# Side chains at the interface: a minibinder for a Streptomyces type III effector

A histidine sits at the heart of this site, on a helix that offers leucines among acidic and basic side chains. It belongs to our target, a type III effector protein from Streptomyces.

The target sequence: MTRPEALAAVLTDLRAHQVDPGPDGFFTALRHIDLLGHLALRFTADAHHLLSEEIPTTNPAQDALRSSRAAATIGRALAHYTQALPALTKVSDPASRTTINAQLEAIPHHSALRRHLDAAQRTLDEARIELTGAVPPLPTRKASADAKPPATPRPLHRRGL

The starting minibinder, 91 residues long: SEEDDEALEEAIERLRRLLERAERRERELRAASSSSERRPKLAKVEAAVLILSLNLEWAKEVRGYGSEIKRIVVVYADATLVAMGAILASI

This is the structural model for those sequences.
């Protein structure tokens, strides 16, 4: 199973199994966190492997960067799932459904839960695009015609990019 | 190392056997159409099938990786086998 196929399978599972209030919702959240953790570890291990000079691929450094970026994006999706857990806990408490006032007080927690779960899915779609994205072409139209490296290195002014 | 290779192959075989058990249980649950508890049990076994299948495929890919990655994968496979075995036993 390729990395994009593994990610697509997890995305399909996230869409097919909703995190609802209650013990079944906690099991679904645990299931999805497990699957996301698997992907993050898998893509990190793949990047490590690709950076070994023993790997005969076309551009192993570029493939490793693609896998690493996807792992980082999956980590952001995991953060959304764990940030959803306090809200899930609040809405899963039976006391939250006993009175109208308790139900009204639960509304922001229902909203927070939905927001984080939706953000996790959007973030995973981003990771899927990163895994399948083409490497940008070199910026020159006829690089072999008259391309010349710069005579001196530029001062580094770029940070955190 | 030969020890890490052997441990990985043992983990692969254990993952394969538990996956086969999960797939059998899934078929049994789908064939038994009358239980009101079928849907929650089916969700659990479907989770086990997906989780085990992804870990099995990853462990097979790791055959070509360095020993330190093999050791990490074996640790995760052991944890996965415990957790999924418990889920299947609860059904």

Every structure and outcome here was computed, by predicting the complex and scoring its interface, and none was measured. Each round altered the incumbent, the best design so far, and substitutions were carried forward only when the variant replaced it.

## Round 1: L54T

We began on the binder's second helix with L54T, where leucine lay against the target's Met1, Ala6 and His38. The variant came out far behind in the prediction. It could not be placed on the target with confidence, perhaps because threonine is too short and polar to fill the leucine's space.

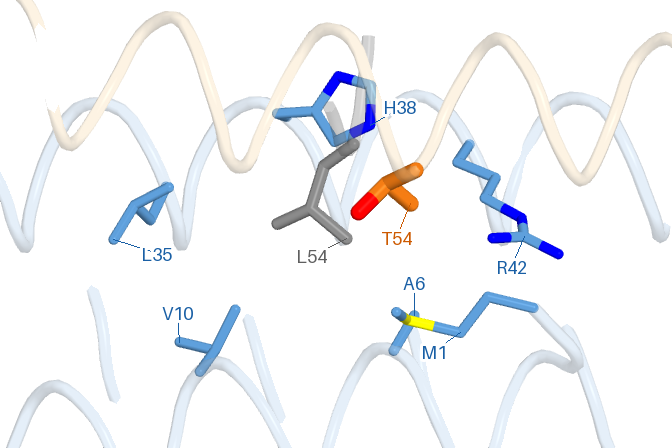
L54T near target Met1, Ala6 and His38, with the old side chain gray, the new one orange and target residues blue. These views use one predicted model apiece and draw its polar contacts as dashes; a bond that most other predictions lack is treated as absent in the text.

## Round 2: A43N+I51R

Next came A43N+I51R. Binder Ala43 had hydrogen-bonded through its backbone to target Arg31, while Ile51 touched target Asp34 and Leu35. The pair was predicted to boost binding greatly and became the incumbent.

Asn43 kept the backbone bond, met target Phe27 and added side-chain hydrogen bonds to Thr28 and Arg31. Arg51 retained the isoleucine's partners, reached His38 and formed a salt bridge with Asp34. Both plausibly suited their polar neighbors better, though this round could not divide the credit.

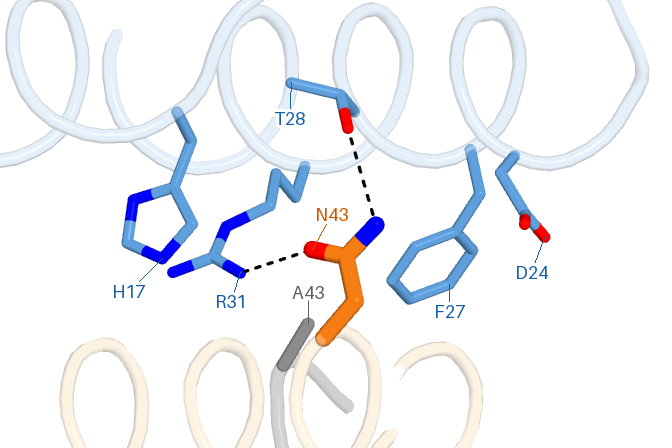
A43N beside target Phe27, Thr28 and Arg31.

## Round 3: Y76R

On the binder's third helix, Y76R replaced a tyrosine that hydrogen-bonded to target His38 and rested against it and Leu41. The calculation strongly disfavored it. Arginine found no steady partner and the binder shifted, suggesting that a long, positive side chain fitted this patch poorly.

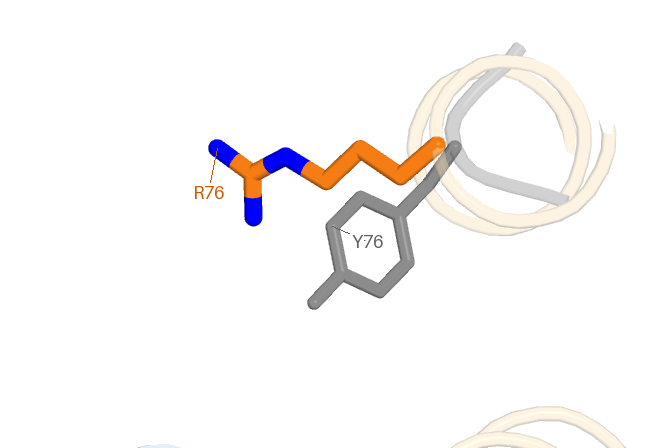
Y76R, with the old binder laid onto the new pose and no target residue near enough to draw.

## Round 4: N43Y

N43Y exchanged the asparagine bonded to target Thr28 and Arg31 for an aromatic residue. Predicted binding was much weaker. Tyrosine still bonded to Thr28 and reached target His17, but the side-chain bond to Arg31 disappeared, as did binder Glu46's bond to His17. The ring may have crowded this polar network.

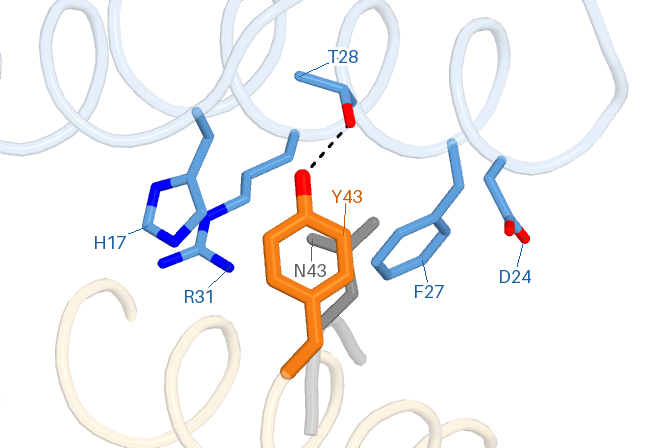
N43Y among target His17, Phe27, Thr28 and Arg31.

## Round 5: E46D

What about Glu46 itself? E46D shortened the binder's partner for target His17 by one carbon, and it came out far behind in the prediction. Aspartate lost the hydrogen bond and only grazed target Arg31. With the charge unchanged, reach was the likely problem.

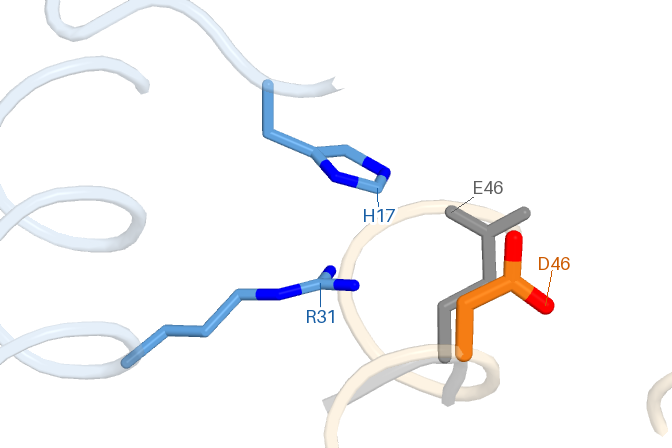
E46D with target His17 and Arg31.

## Round 6: V45A

V45A trimmed a second-helix valine that had no steady contact with the target. The calculation favored it, and it joined the incumbent. Alanine made no steady contact either, but binder Glu46 gained a salt bridge to target Arg31. Meanwhile, binder Glu61 lost a bond to the backbone of target Met1 and approached the like-charged Asp46. The benefit was presumably indirect, and these mixed changes did not clearly explain it.

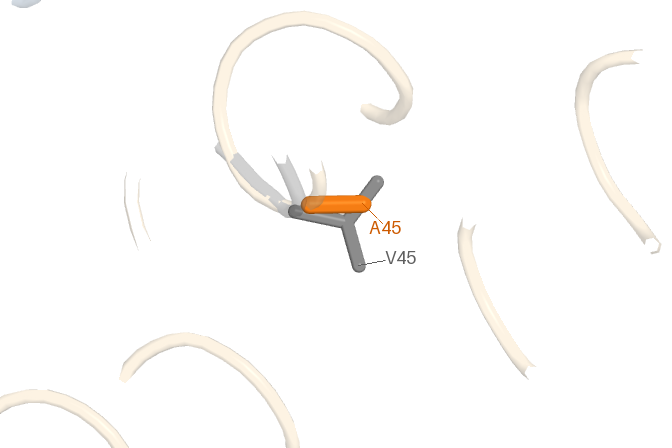
V45A, with no target residue close enough to draw.

## Round 7: E57I

E57I put isoleucine in place of a second-helix glutamate touching target Met1. This was predicted to diminish binding sharply. The Met1 contact survived, but binder Glu46 lost its salt bridge, and binder Trp58 lost its contact with target Ala45 and its hydrogen bond to Asp46. A branched side chain may have changed how the helix sat.

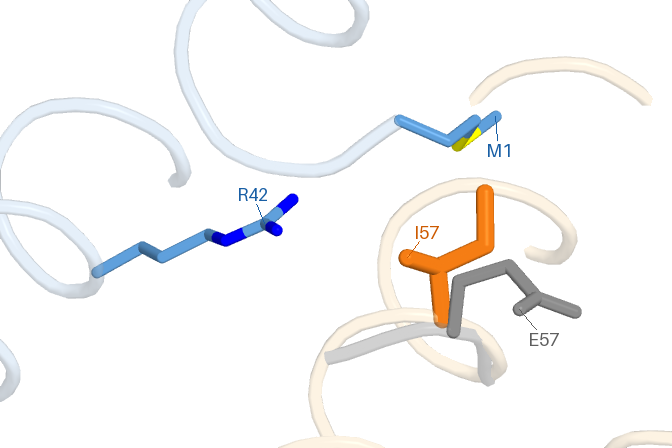
E57I near target Met1 and Arg42.

## Round 8: R51G

R51G removed the side chain that paired with target Asp34 and lay along Leu35 and His38. Predicted binding became far weaker. Glycine merely brushed Leu35, and binder Glu46 and Trp58 suffered the same losses as in round 7. Lost packing, lost charge pairing and a more flexible helix could all have contributed.

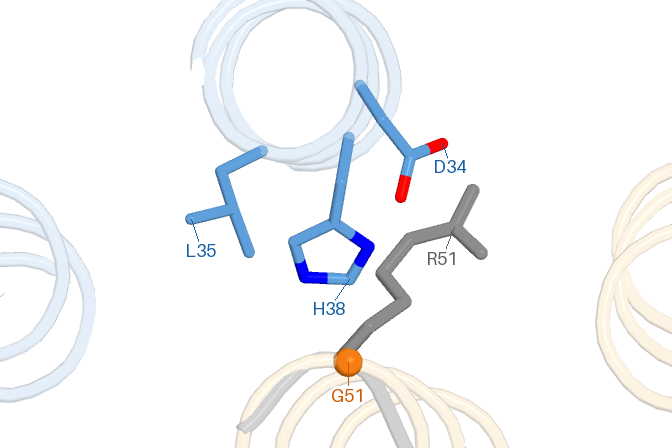
R51G opposite target Asp34, Leu35 and His38.

## Round 9: L54A+E57R

L54A+E57R changed two binder neighbors of target Met1, with the leucine also touching Ala6 and His38. The pair was heavily disfavored by the calculation. Arg57 still met Met1, whereas Ala54 kept only His38. Lost nonpolar packing would agree with round 1, but position 57 had also proved sensitive, so neither substitution could take the blame alone.

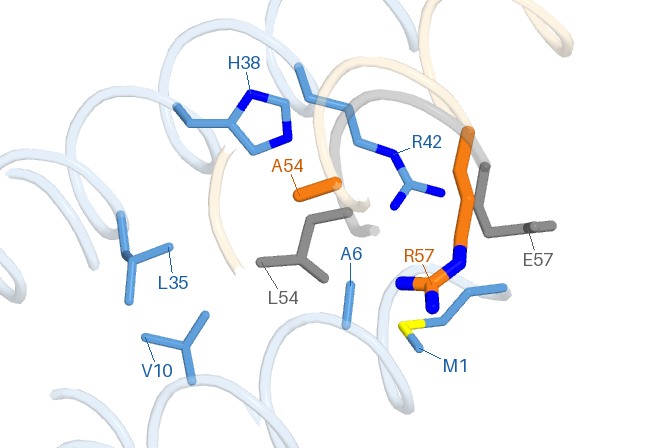
L54A+E57R around target Met1, Ala6, His38 and Arg42.

## Round 10: P40K

Early in the binder's second helix, P40K replaced a proline resting against target Asp24. It came out behind in the prediction. Lysine touched Asp24 too, but formed no salt bridge despite the opposite charges. The contacts left this result unexplained.

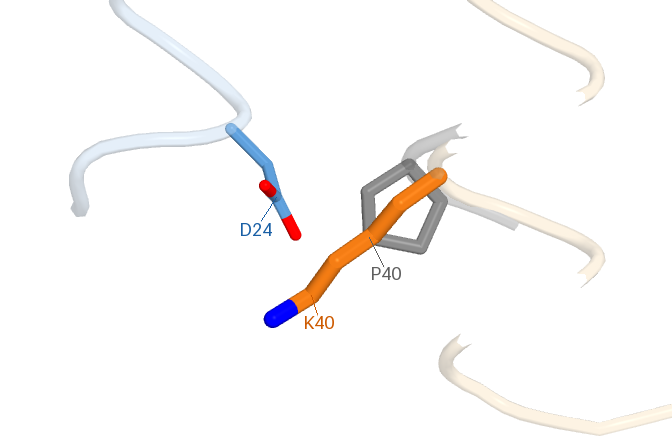
P40K next to target Asp24.

## Round 11: P40S

P40S swapped that same proline beside target Asp24 for serine. Predicted binding was essentially unchanged, and the incumbent stayed. Serine hydrogen-bonded to Asp24, perhaps an even trade for the proline's packing.

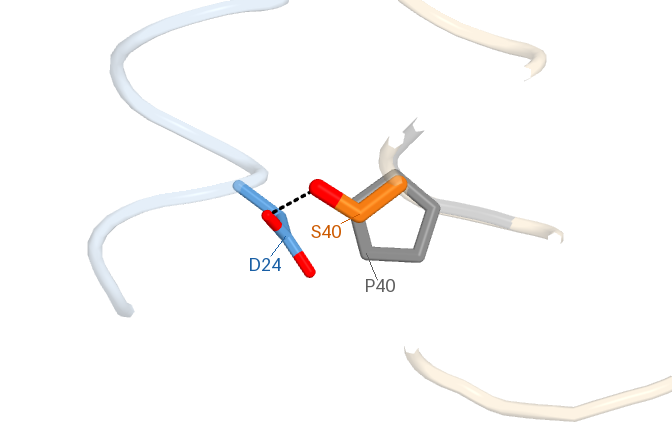
P40S next to target Asp24.

## Round 12: N43S

N43S shortened the asparagine that engaged target Phe27, Thr28 and Arg31. The calculation disfavored it by a wide margin. Serine held on to Arg31 but lost Phe27 and Thr28. Taken with the tyrosine result, this suggested that asparagine had both the size and the bonding groups to span the patch.

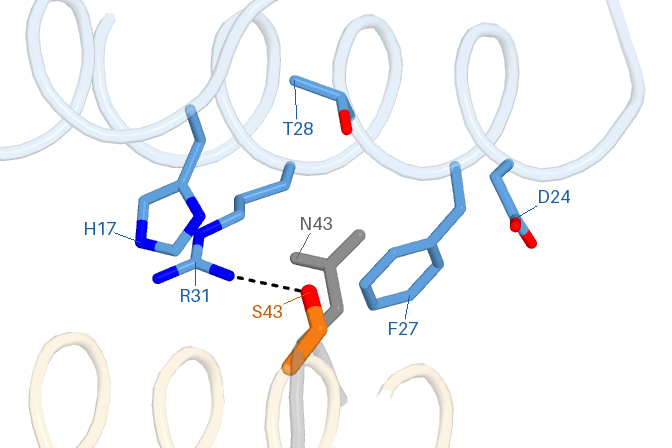
N43S beside target Phe27, Thr28 and Arg31.

## Round 13: I87K

I87K brought a charge to the third helix, where isoleucine leaned on target Phe27. It was predicted to diminish binding. Lysine still touched the ring, but binder Pro40 let go of target Asp24, Asn43 lost its bond to Thr28, and Glu46 its salt bridge. A nonpolar side chain probably seated this end of the binder better.

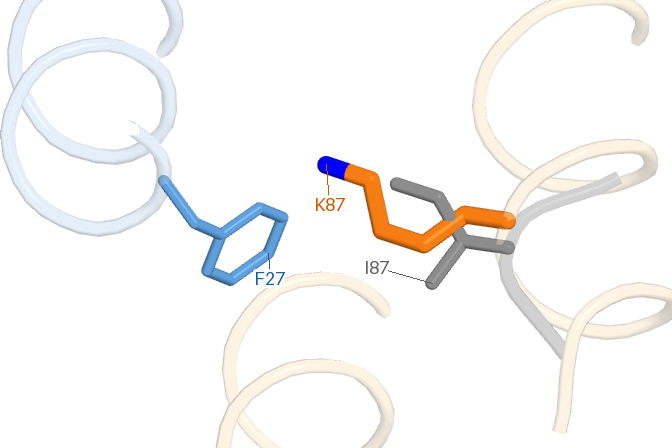
I87K against target Phe27.

## Round 14: Y65R

In a binder loop, Y65R replaced a tyrosine that hydrogen-bonded to target Asp46 and touched His49. The prediction came out about level, so tyrosine was retained. Arginine kept only His49, but new hydrogen bonds may have compensated, from binder Asn43 to target Asp24 and from the backbone of binder Gly66 to target Glu53.

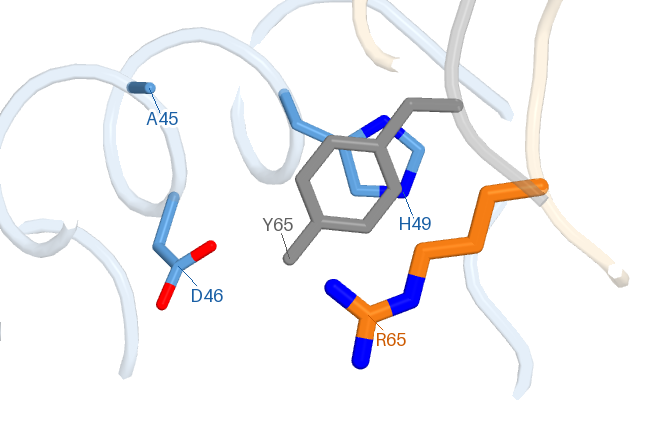
Y65R near target Ala45, Asp46 and His49.

## Round 15: R51D

R51D reversed the charge of the arginine paired with target Asp34. Predicted binding was weaker. Acid now faced acid, a likely source of repulsion, and binder Asn43 lost its side-chain contacts. Yet glycine had cost more, so charge alone could not explain this position.

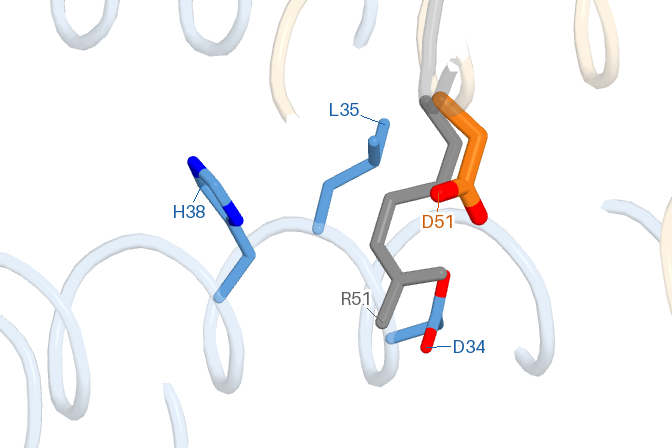
R51D opposite target Asp34, Leu35 and His38.

## Round 16: Y76E

Y76E placed an acid where the binder's tyrosine met target His38 and Leu41. It came out ahead in the prediction and became the incumbent. Glutamate preserved the hydrogen bond to His38 and the contact with Leu41, which binder Ile72 now touched too, although Glu46 lost its salt bridge. A carboxylate may partner this histidine better than tyrosine does, which would also fit arginine's poor showing.

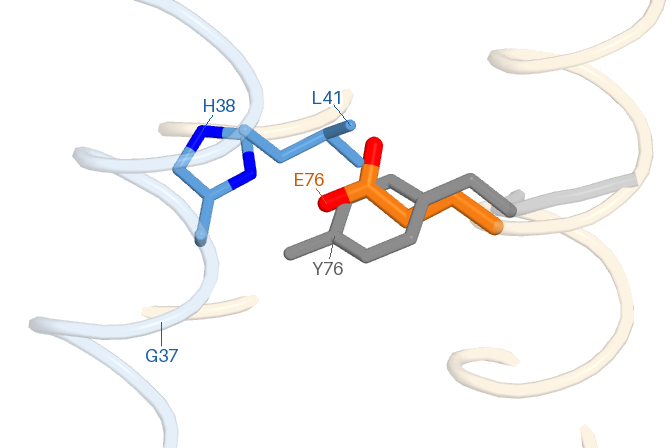
Y76E with target Gly37, His38 and Leu41.

## Round 17: G64F

G64F added a large ring at the end of the second helix, where glycine only skimmed target His49. The calculation strongly disfavored it. No reliable placement of the binder emerged, so we could only guess that the ring lacked room or that the turn needed glycine's flexibility.

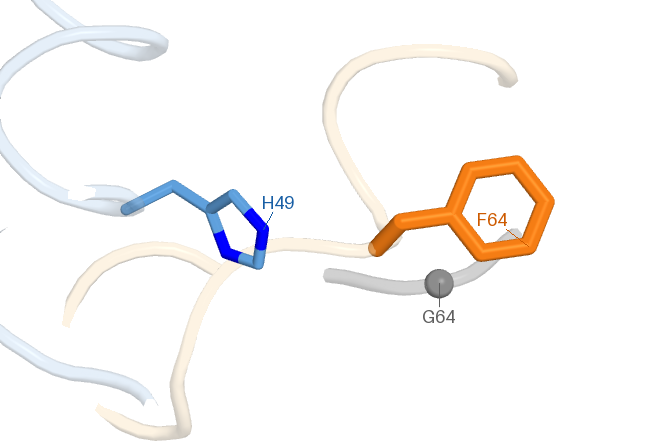
G64F near target His49, with the variant laid onto the earlier design's pose.

## What this target wants from a binder

The best design overall carried A43N+V45A+I51R+Y76E. It came out far ahead of the start in the prediction, with a confidently modelled interface.

Its sequence: SEEDDEALEEAIERLRRLLERAERRERELRAASSSSERRPKLNKAEAAVLRLSLNLEWAKEVRGYGSEIKRIVVVEADATLVAMGAILASI

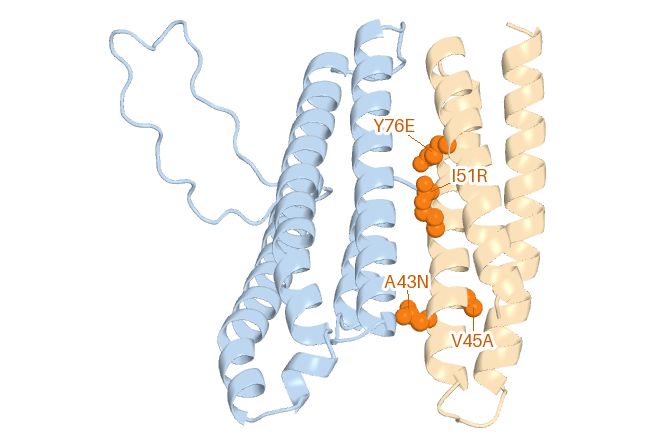
The whole final complex, with the target pale blue, the binder pale orange and side chains that differ from the start as orange spheres.

The predictions favored a binder that surrounded target His38, using a full-sized nonpolar leucine at 54, an arginine at 51 that also paired with target Asp34, and a hydrogen-bonding glutamate at 76. Binder Trp58 lay against the same target helix, though it was never varied. Around target Phe27 and Arg31, they favored asparagine at 43, nonpolar isoleucine at 87 and a glutamate at 46 long enough to reach target His17. Away from direct contact, alanine was preferred to valine at 45.

The edges were more forgiving, accepting serine at 40 and arginine at 65. On the evidence of these predictions, the things to avoid were shorter side chains at 43, 46, 51 and 54, aromatic bulk at 43 and 64, isoleucine at 57, and positive charge at 40, 76 and 87.